# Reshaping a helical minibinder against an LptE family protein

This site on a bacterial LptE family protein poses a mixed chemical problem. Hydrophobic side chains lie among acidic and basic ones, spread over a helix and neighboring loops, so a binder has to cover nonpolar surface while accommodating charges and exposed backbone.

Target sequence: MASRIYQRRTWGRGRGPGARARARLGVALVLIVSFSGCGYTVRNSLPSHLKTLAIPVFANNTVEFGLSDDVTRALVDAFLNNRQLKIVQERDANAVLRGAVVAYKNQVFGYTSQERATQYEIVLTVQATFRDMVKNRDLWREDALTVRTTYNVVSVAGQPAQTELDGRKDVIQKLADQIVSRTVQGW

Starting binder, 68 residues: QSAEDFFYSLMYMFYKYKNKNGGSGGEDEEEMMRALAYYYYQYQEKQKKQQKKKKAKAKAHHHHRQQQ

Computed backbone of the complex, before any changes:
Amino acid sequence: MASRIYQRRTWGRGRGPGARARARLGVALVLIVSFSGCGYTVRNSLPSHLKTLAIPVFANNTVEFGLSDDVTRALVDAFLNNRQLKIVQERDANAVLRGAVVAYKNQVFGYTSQERATQYEIVLTVQATFRDMVKNRDLWREDALTVRTTYNVVSVAGQPAQTELDGRKDVIQKLADQIVSRTVQGW
Amino acid sequence: QSAEDFFYSLMYMFYKYKNKNGGSGGEDEEEMMRALAYYYYQYQEKQKKQQKKKKAKAKAHHHHRQQQ
Repeated sequence: MASRIYQRRTWGRGRGPGARARARLGVALVLIVSFSGCGYTVRNSLPSHLKTLAIPVFANNTVEFGLSDDVTRALVDAFLNNRQLKIVQERDANAVLRGAVVAYKNQVFGYTSQERATQYEIVLTVQATFRDMVKNRDLWREDALTVRTTYNVVSVAGQPAQTELDGRKDVIQKLADQIVSRTVQGW
Repeated sequence: QSAEDFFYSLMYMFYKYKNKNGGSGGEDEEEMMRALAYYYYQYQEKQKKQQKKKKAKAKAHHHHRQQQ
């Protein structure tokens, strides 16, 4: 009698609102197992002598107030959460991530048939250099690293309307994640 | 004002990271405080450079008008 309770965990019978959620759970479980099972969750392409990182405040070559400060904070947060490099002052650092915000555009991306904007795209471009201060060489350099996001200024599919501030936060987070990935995975 | 907000947000970030990882010890705290001081002074230098640019622009604009 005890085993019949566990059999109700089969998917496919309750096809109401939860059917897509169960399918997404299945895909998510496969992805989680793949990442956990390979033992490469801490794959680090960084040379072993790089333990500390300084991130000087990025220069702001745009007219957008506070943008480089927001980018710098997002980078510090992303590297702190990554935990592979300790954030320190430049004089104590084995590596330095230096850069500038070069361009920021917030432009209409989608319209209704009546020329009302429904969606905007933010395009954020930075220059960034990751330098090994021990061996005195650049490990990577991007003169025009470009990241994009879109945001909806109208409600879509039960999602609330967004603002430029929402899009700005999102594109900055994507940039920070790309830079961390570029740095710790190499290439 | 903007400097103060930037500095306090970094302090909160480092505090959150320290508590999350259970890191404690004088060496880690000292290193963190040096990093925070580094950002504080960097921001002050940035504002000094912006002030110098504003003054240089104002002088150039004023000098140009005086030559009429």

All structures and binding effects here are computational predictions, with no experimental measurements behind them. Each step is built on the running best and compared with it. Replacements always refer to the binder.

## Step 1: F6M and F14Q

With F6M and F14Q, predicted binding is far weaker. In the binder's first helix, F6 rests against target V57, D69, T72 and R73, while F14 covers target V76, L80 and I87. The variant has no reliable placement on the target. Giving up both rings, one for a polar amide, probably undermines the packing.

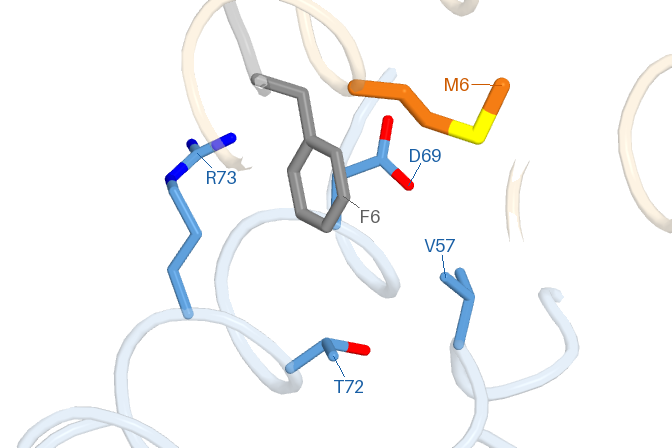
F6M near target V57, D69, T72 and R73, overlaid on the earlier pose, with the old side chain gray, the new one orange and target residues blue. Dashes in these pictures mark polar contacts in a single prediction; the discussion ignores those that don't recur across predictions.

## Step 2: Y17W, D28E and R34H

Y17W, D28E and R34H together score far below the running best. Y17 lies against target L80; in the second helix, D28 grazes target K86, and R34 meets Q89 and forms a salt bridge with D92. Tryptophan adds bulk and histidine is mostly uncharged, but without a dependable model of the complex the cause stays open.

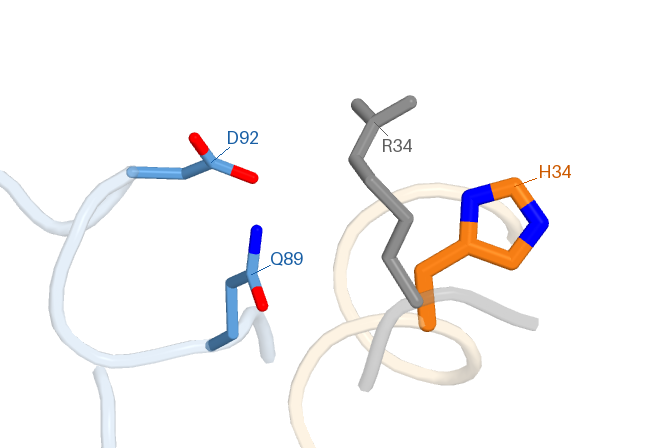
R34H beside target Q89 and D92, overlaid on the earlier pose.

## Step 3: R34N and Y38H

R34N with Y38H is predicted to bind much more weakly, and its position is uncertain. Asparagine cannot keep R34's salt bridge. Histidine is smaller than Y38, which contacts target P56, Q89 and E90 and hydrogen-bonds to E90. Either could matter.

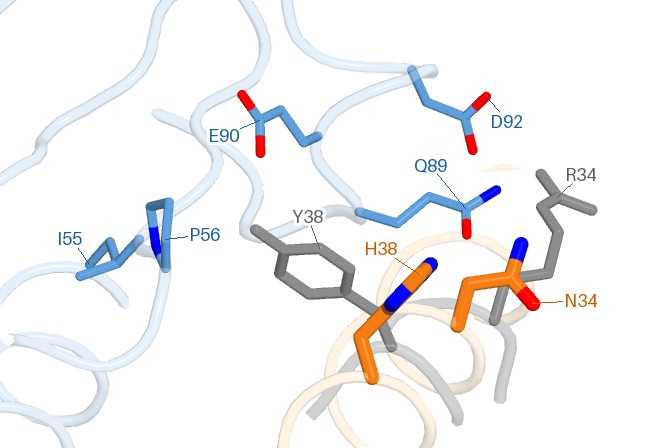
R34N and Y38H on the earlier pose, with target I55, P56, Q89, E90 and D92.

## Step 4: A35T and Q50H

A35T and Q50H bring a predicted gain. A35 touches target V88, and the larger threonine reaches I87 too, plausibly filling space beside this hydrophobic loop. Position 50 makes no lasting contact before or after. Meanwhile R34 loses its packing against target Q89, and Y38 against P56. Both replacements carry forward.

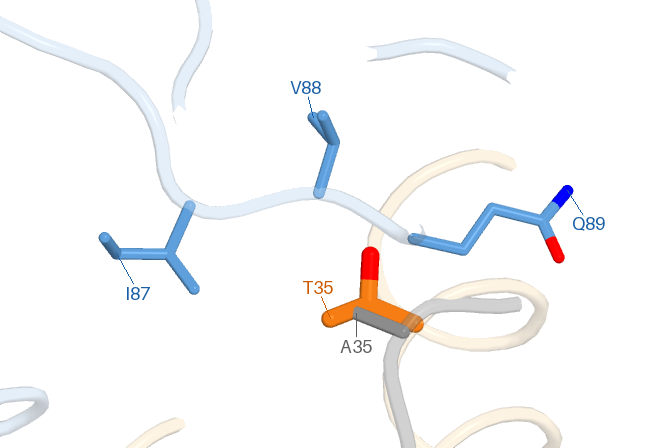
A35T beside target I87, V88 and Q89.

## Step 5: N21A and Q42R

N21A plus Q42R is predicted to impair binding severely, leaving no convincing complex. In the running best, N21 hydrogen-bonds to target R83, and Q42 lies on P56 and V57, bonding to the V57 backbone. Alanine has no side-chain group to bond with, and arginine may fit poorly where the amide sits.

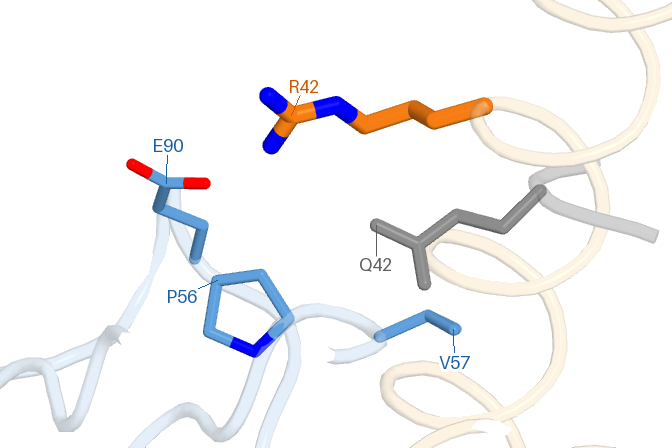
Q42R near target P56, V57 and E90, overlaid on the earlier pose.

## Step 6: F6N, N21D and Y38F

F6N, N21D and Y38F give a large predicted loss. F6N removes the ring beside target V57 and T72, and Y38F removes a hydroxyl near Q89 and E90. Aspartate at 21 could in principle pair with target R83, but the binder's placement is too uncertain to tell.

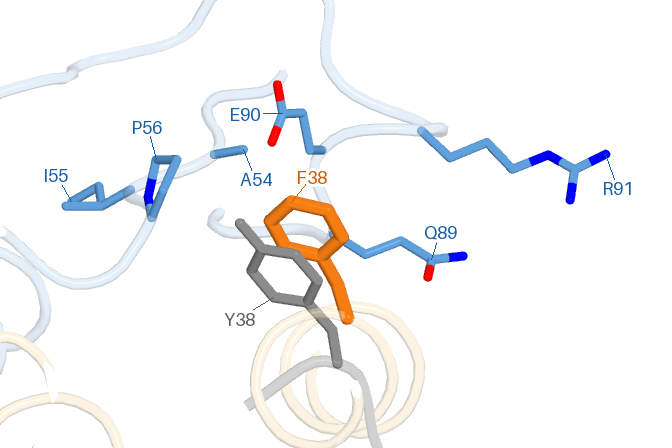
Y38F on the earlier pose, with target A54, I55, P56, Q89, E90 and R91.

## Step 7: Y17V and Y38M

Predicted binding is much weaker with Y17V and Y38M, and no trustworthy pose emerges. Y17 by now hydrogen-bonds to target D77 and touches L80 and N81. Valine cannot supply that bond, and methionine lacks Y38's flat face against target Q89 and E90.

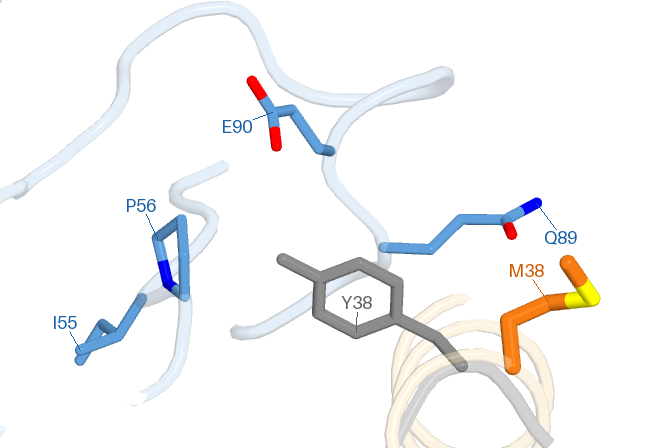
Y38M near target I55, P56, Q89 and E90, overlaid on the earlier pose.

## Step 8: S9T, L10N and F14L

The S9T, L10N and F14L variant scores far below the running best. S9 only brushes target R73, whereas L10 packs against R73 and V76, next to F14's hydrophobic patch. Making one position polar and shrinking the other probably weakens this core, though the new arrangement is unresolved.

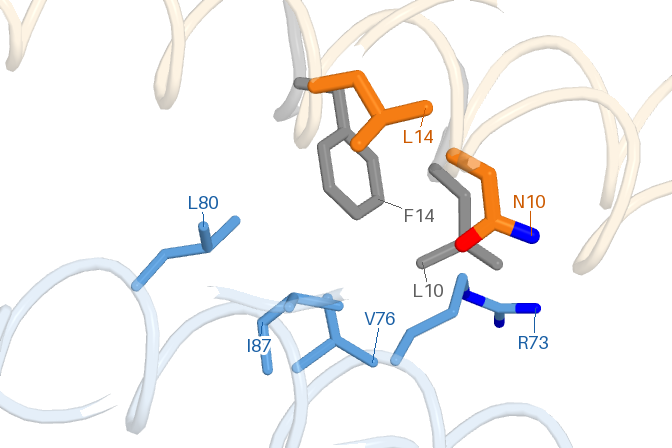
F14L and L10N with target R73, V76, L80 and I87.

## Step 9: F6N, S9Y and Y17H

F6N, S9Y and Y17H are predicted to bind far more weakly as a set. They strip F6's ring, add bulk beside target R73 and shorten the residue facing D77. No reliable pose remains. F6N recurs from step 6, making it a suspect, though it is never tested alone.

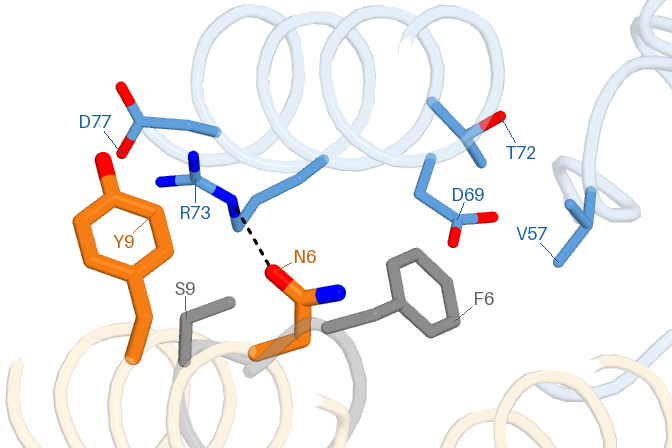
F6N and S9Y with target V57, D69, T72, R73 and D77.

## Step 10: N21W and R34S

N21W with R34S produces a large predicted loss and no settled placement. A bulky indole replaces the amide bonded to target R83, while serine gives up the salt bridge to target D92. Their effects cannot be separated.

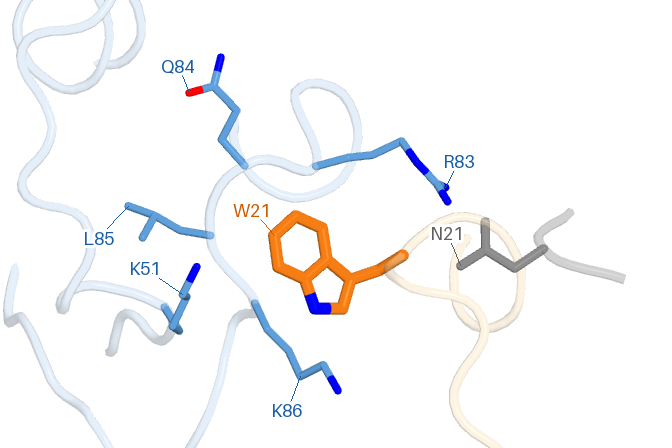
N21W on the earlier pose, with target K51, R83, Q84, L85 and K86.

## Step 11: Y17H and K46E

Y17H and K46E are predicted to improve binding. Histidine keeps tyrosine's bond to target D77 and its packing on L80 and N81, and adds a hydrogen bond to N81. Its success here suggests that the other replacements drive the loss in step 9.

K46E trades a salt bridge with target D69 for contact with V57. Farther along, binder H50 now touches target N60 and K53 hydrogen-bonds to N61, so the second helix may be settling better against that loop. Both replacements join the running best.

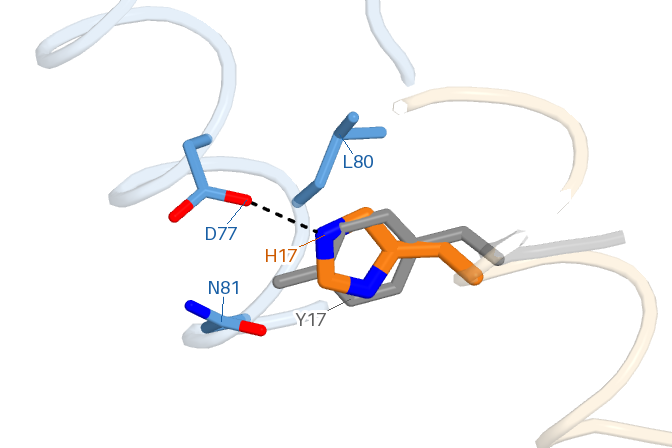
Y17H beside target D77, L80 and N81.

## Step 12: F6Y and S9R

F6Y with S9R scores far below the running best. Of F6's partners, tyrosine retains only target R73, and R9 puts a positive charge close to that same arginine. Binder L10 loses target R73 and V76, and M13 loses V76, although Y39 picks up V76, I87 and the V88 backbone. Repulsion, the added hydroxyl or both may displace the first helix.

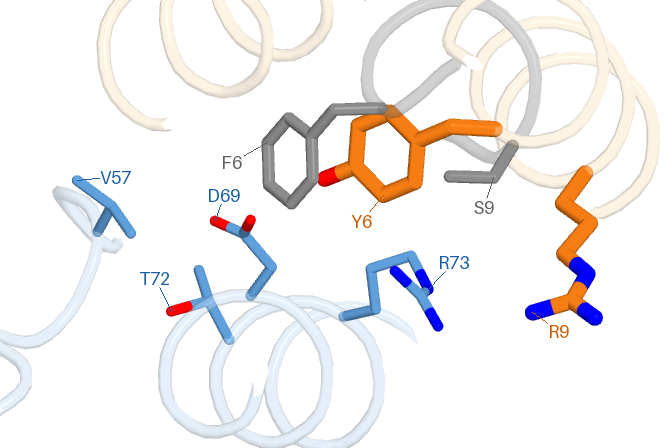
F6Y and S9R with target V57, D69, T72 and R73.

## Step 13: N21F and H50K

N21F and H50K give a predicted loss. Phenylalanine touches target R83 but cannot keep the hydrogen bond. H50 by now bonds to the backbone of target N60 and T62, while lysine finds no stable partner. Binder K16, E46 and K53 also lose their contacts with target D77, V57 and N61, respectively. New contacts from S9 to target R73 and E31 to V88 apparently do not compensate.

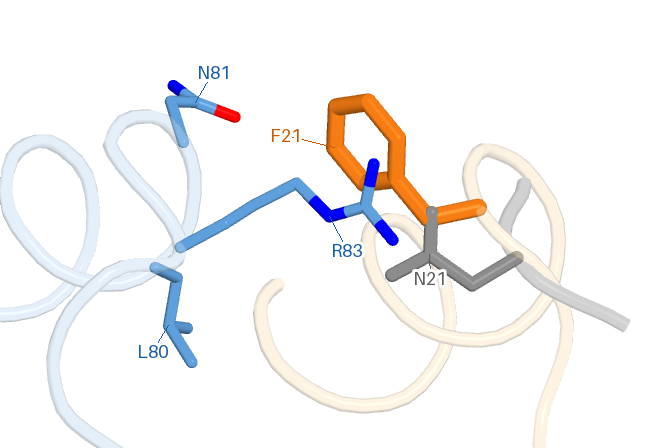
N21F beside target L80, N81 and R83.

## Step 14: S9D, M13I and K54V

With S9D, M13I and K54V, the design is predicted to bind more tightly. Where serine hardly reaches target R73, aspartate forms a salt bridge, despite the like charge of nearby target D69. I13 keeps target R73 and D77 but gives up methionine's contacts with V76 and L80. V54 packs against target F65, where lysine has no steady contact.

Binder Q1 also gains target D69 and E46 gains A59, while the H17 bond to N81 and a Y43 bond to D69 disappear. The new charge pair and hydrophobic contact are plausible contributors, though neither is isolated. All three replacements are kept.

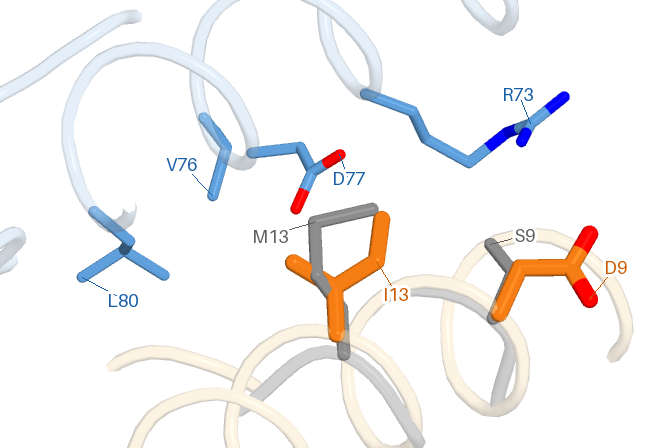
M13I and S9D with target R73, V76, D77 and L80.

## Step 15: Y39F and Y43A

Y39F plus Y43A makes predicted binding far weaker, with no credible pose. Y39 lies on target I55 and V57 and hydrogen-bonds to the I55 backbone, presumably through the hydroxyl that phenylalanine lacks. Alanine removes the Y43 ring covering target V57, S68 and D69.

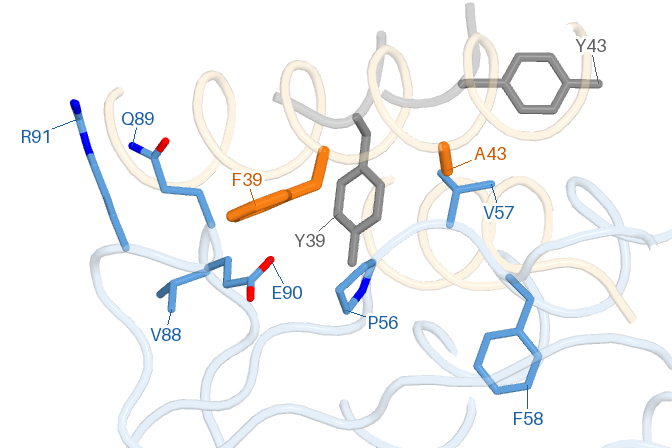
Y39F and Y43A on the earlier pose, with target P56, V57, F58, V88, Q89, E90 and R91.

## Step 16: R34K and K49R

R34K and K49R leave predicted binding about the same. Both preserve charge at what are now peripheral positions: either residue at 34 only skims target Q89, and neither at 49 holds a contact. The running best stays unchanged.

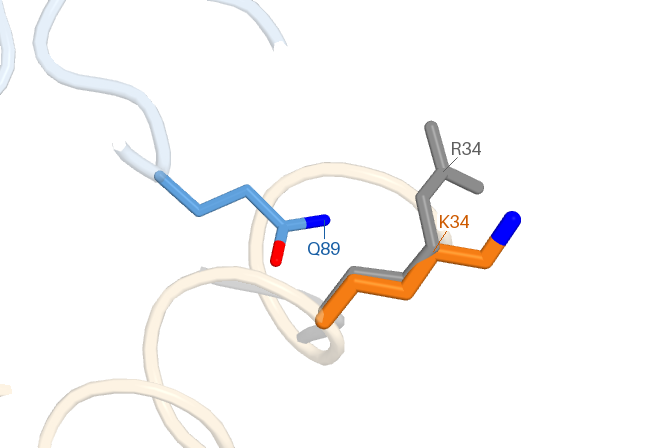
R34K beside target Q89.

## Step 17: Y39F and Q42T

Y39F with Q42T is predicted to bind much more weakly, and the binder's position becomes uncertain. Y39's hydroxyl goes again, and threonine is probably too short to reproduce Q42's bond to the target V57 backbone. Together they threaten neighboring anchors on the same loop.

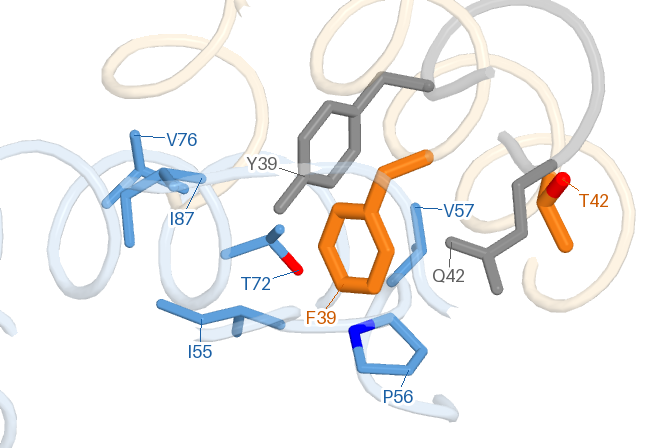
Y39F and Q42T on the earlier pose, with target I55, P56, V57, T72, V76 and I87.

## What this target wants from a binder

The best design overall comes from step 14 and carries S9D, M13I, Y17H, A35T, K46E, Q50H and K54V. It scores far above the start, and its interface is predicted with confidence.

Final sequence: QSAEDFFYDLMYIFYKHKNKNGGSGGEDEEEMMRTLAYYYYQYQEEQKKHQKKVKAKAKAHHHHRQQQ

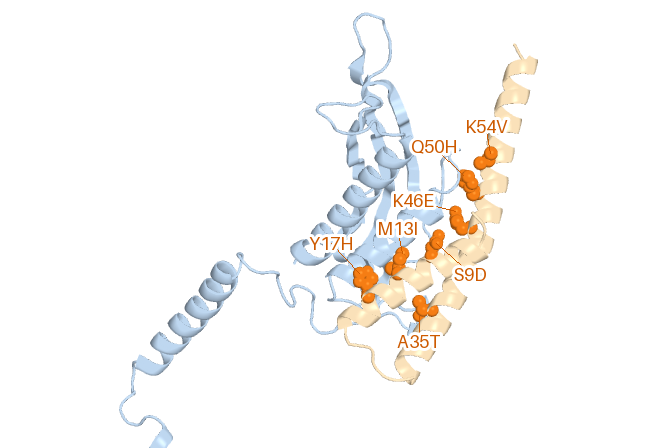
The final complex, with the target pale blue, the binder pale orange and side chains that differ from the start as orange spheres.

On the binder's first helix, the predictions favor hydrophobic F6, L10 and F14 over target V57, T72, V76, L80 and I87. Complementary polar groups surround them: an acid at 9 for target R73, a base at 16 and a hydrogen-bonding ring at 17 for D77, and a small amide at 21 for R83.

On the second helix, they favor T35 against target V88, tyrosines at 38, 39 and 43, and the backbone bonds from Y39 and Q42 to target I55 and V57. E46, H50, K53 and V54 extend the interface along the target loop from A59 to F65, with histidine supplying hydrogen bonds and valine a nonpolar contact.

The predictions argue against polar substitutes in the hydrophobic core, a positive charge facing target R73, bulky rings at 21 and removal of groups that bond to the target's backbone. Because every replacement is tested alongside others, these preferences remain inferences from combinations.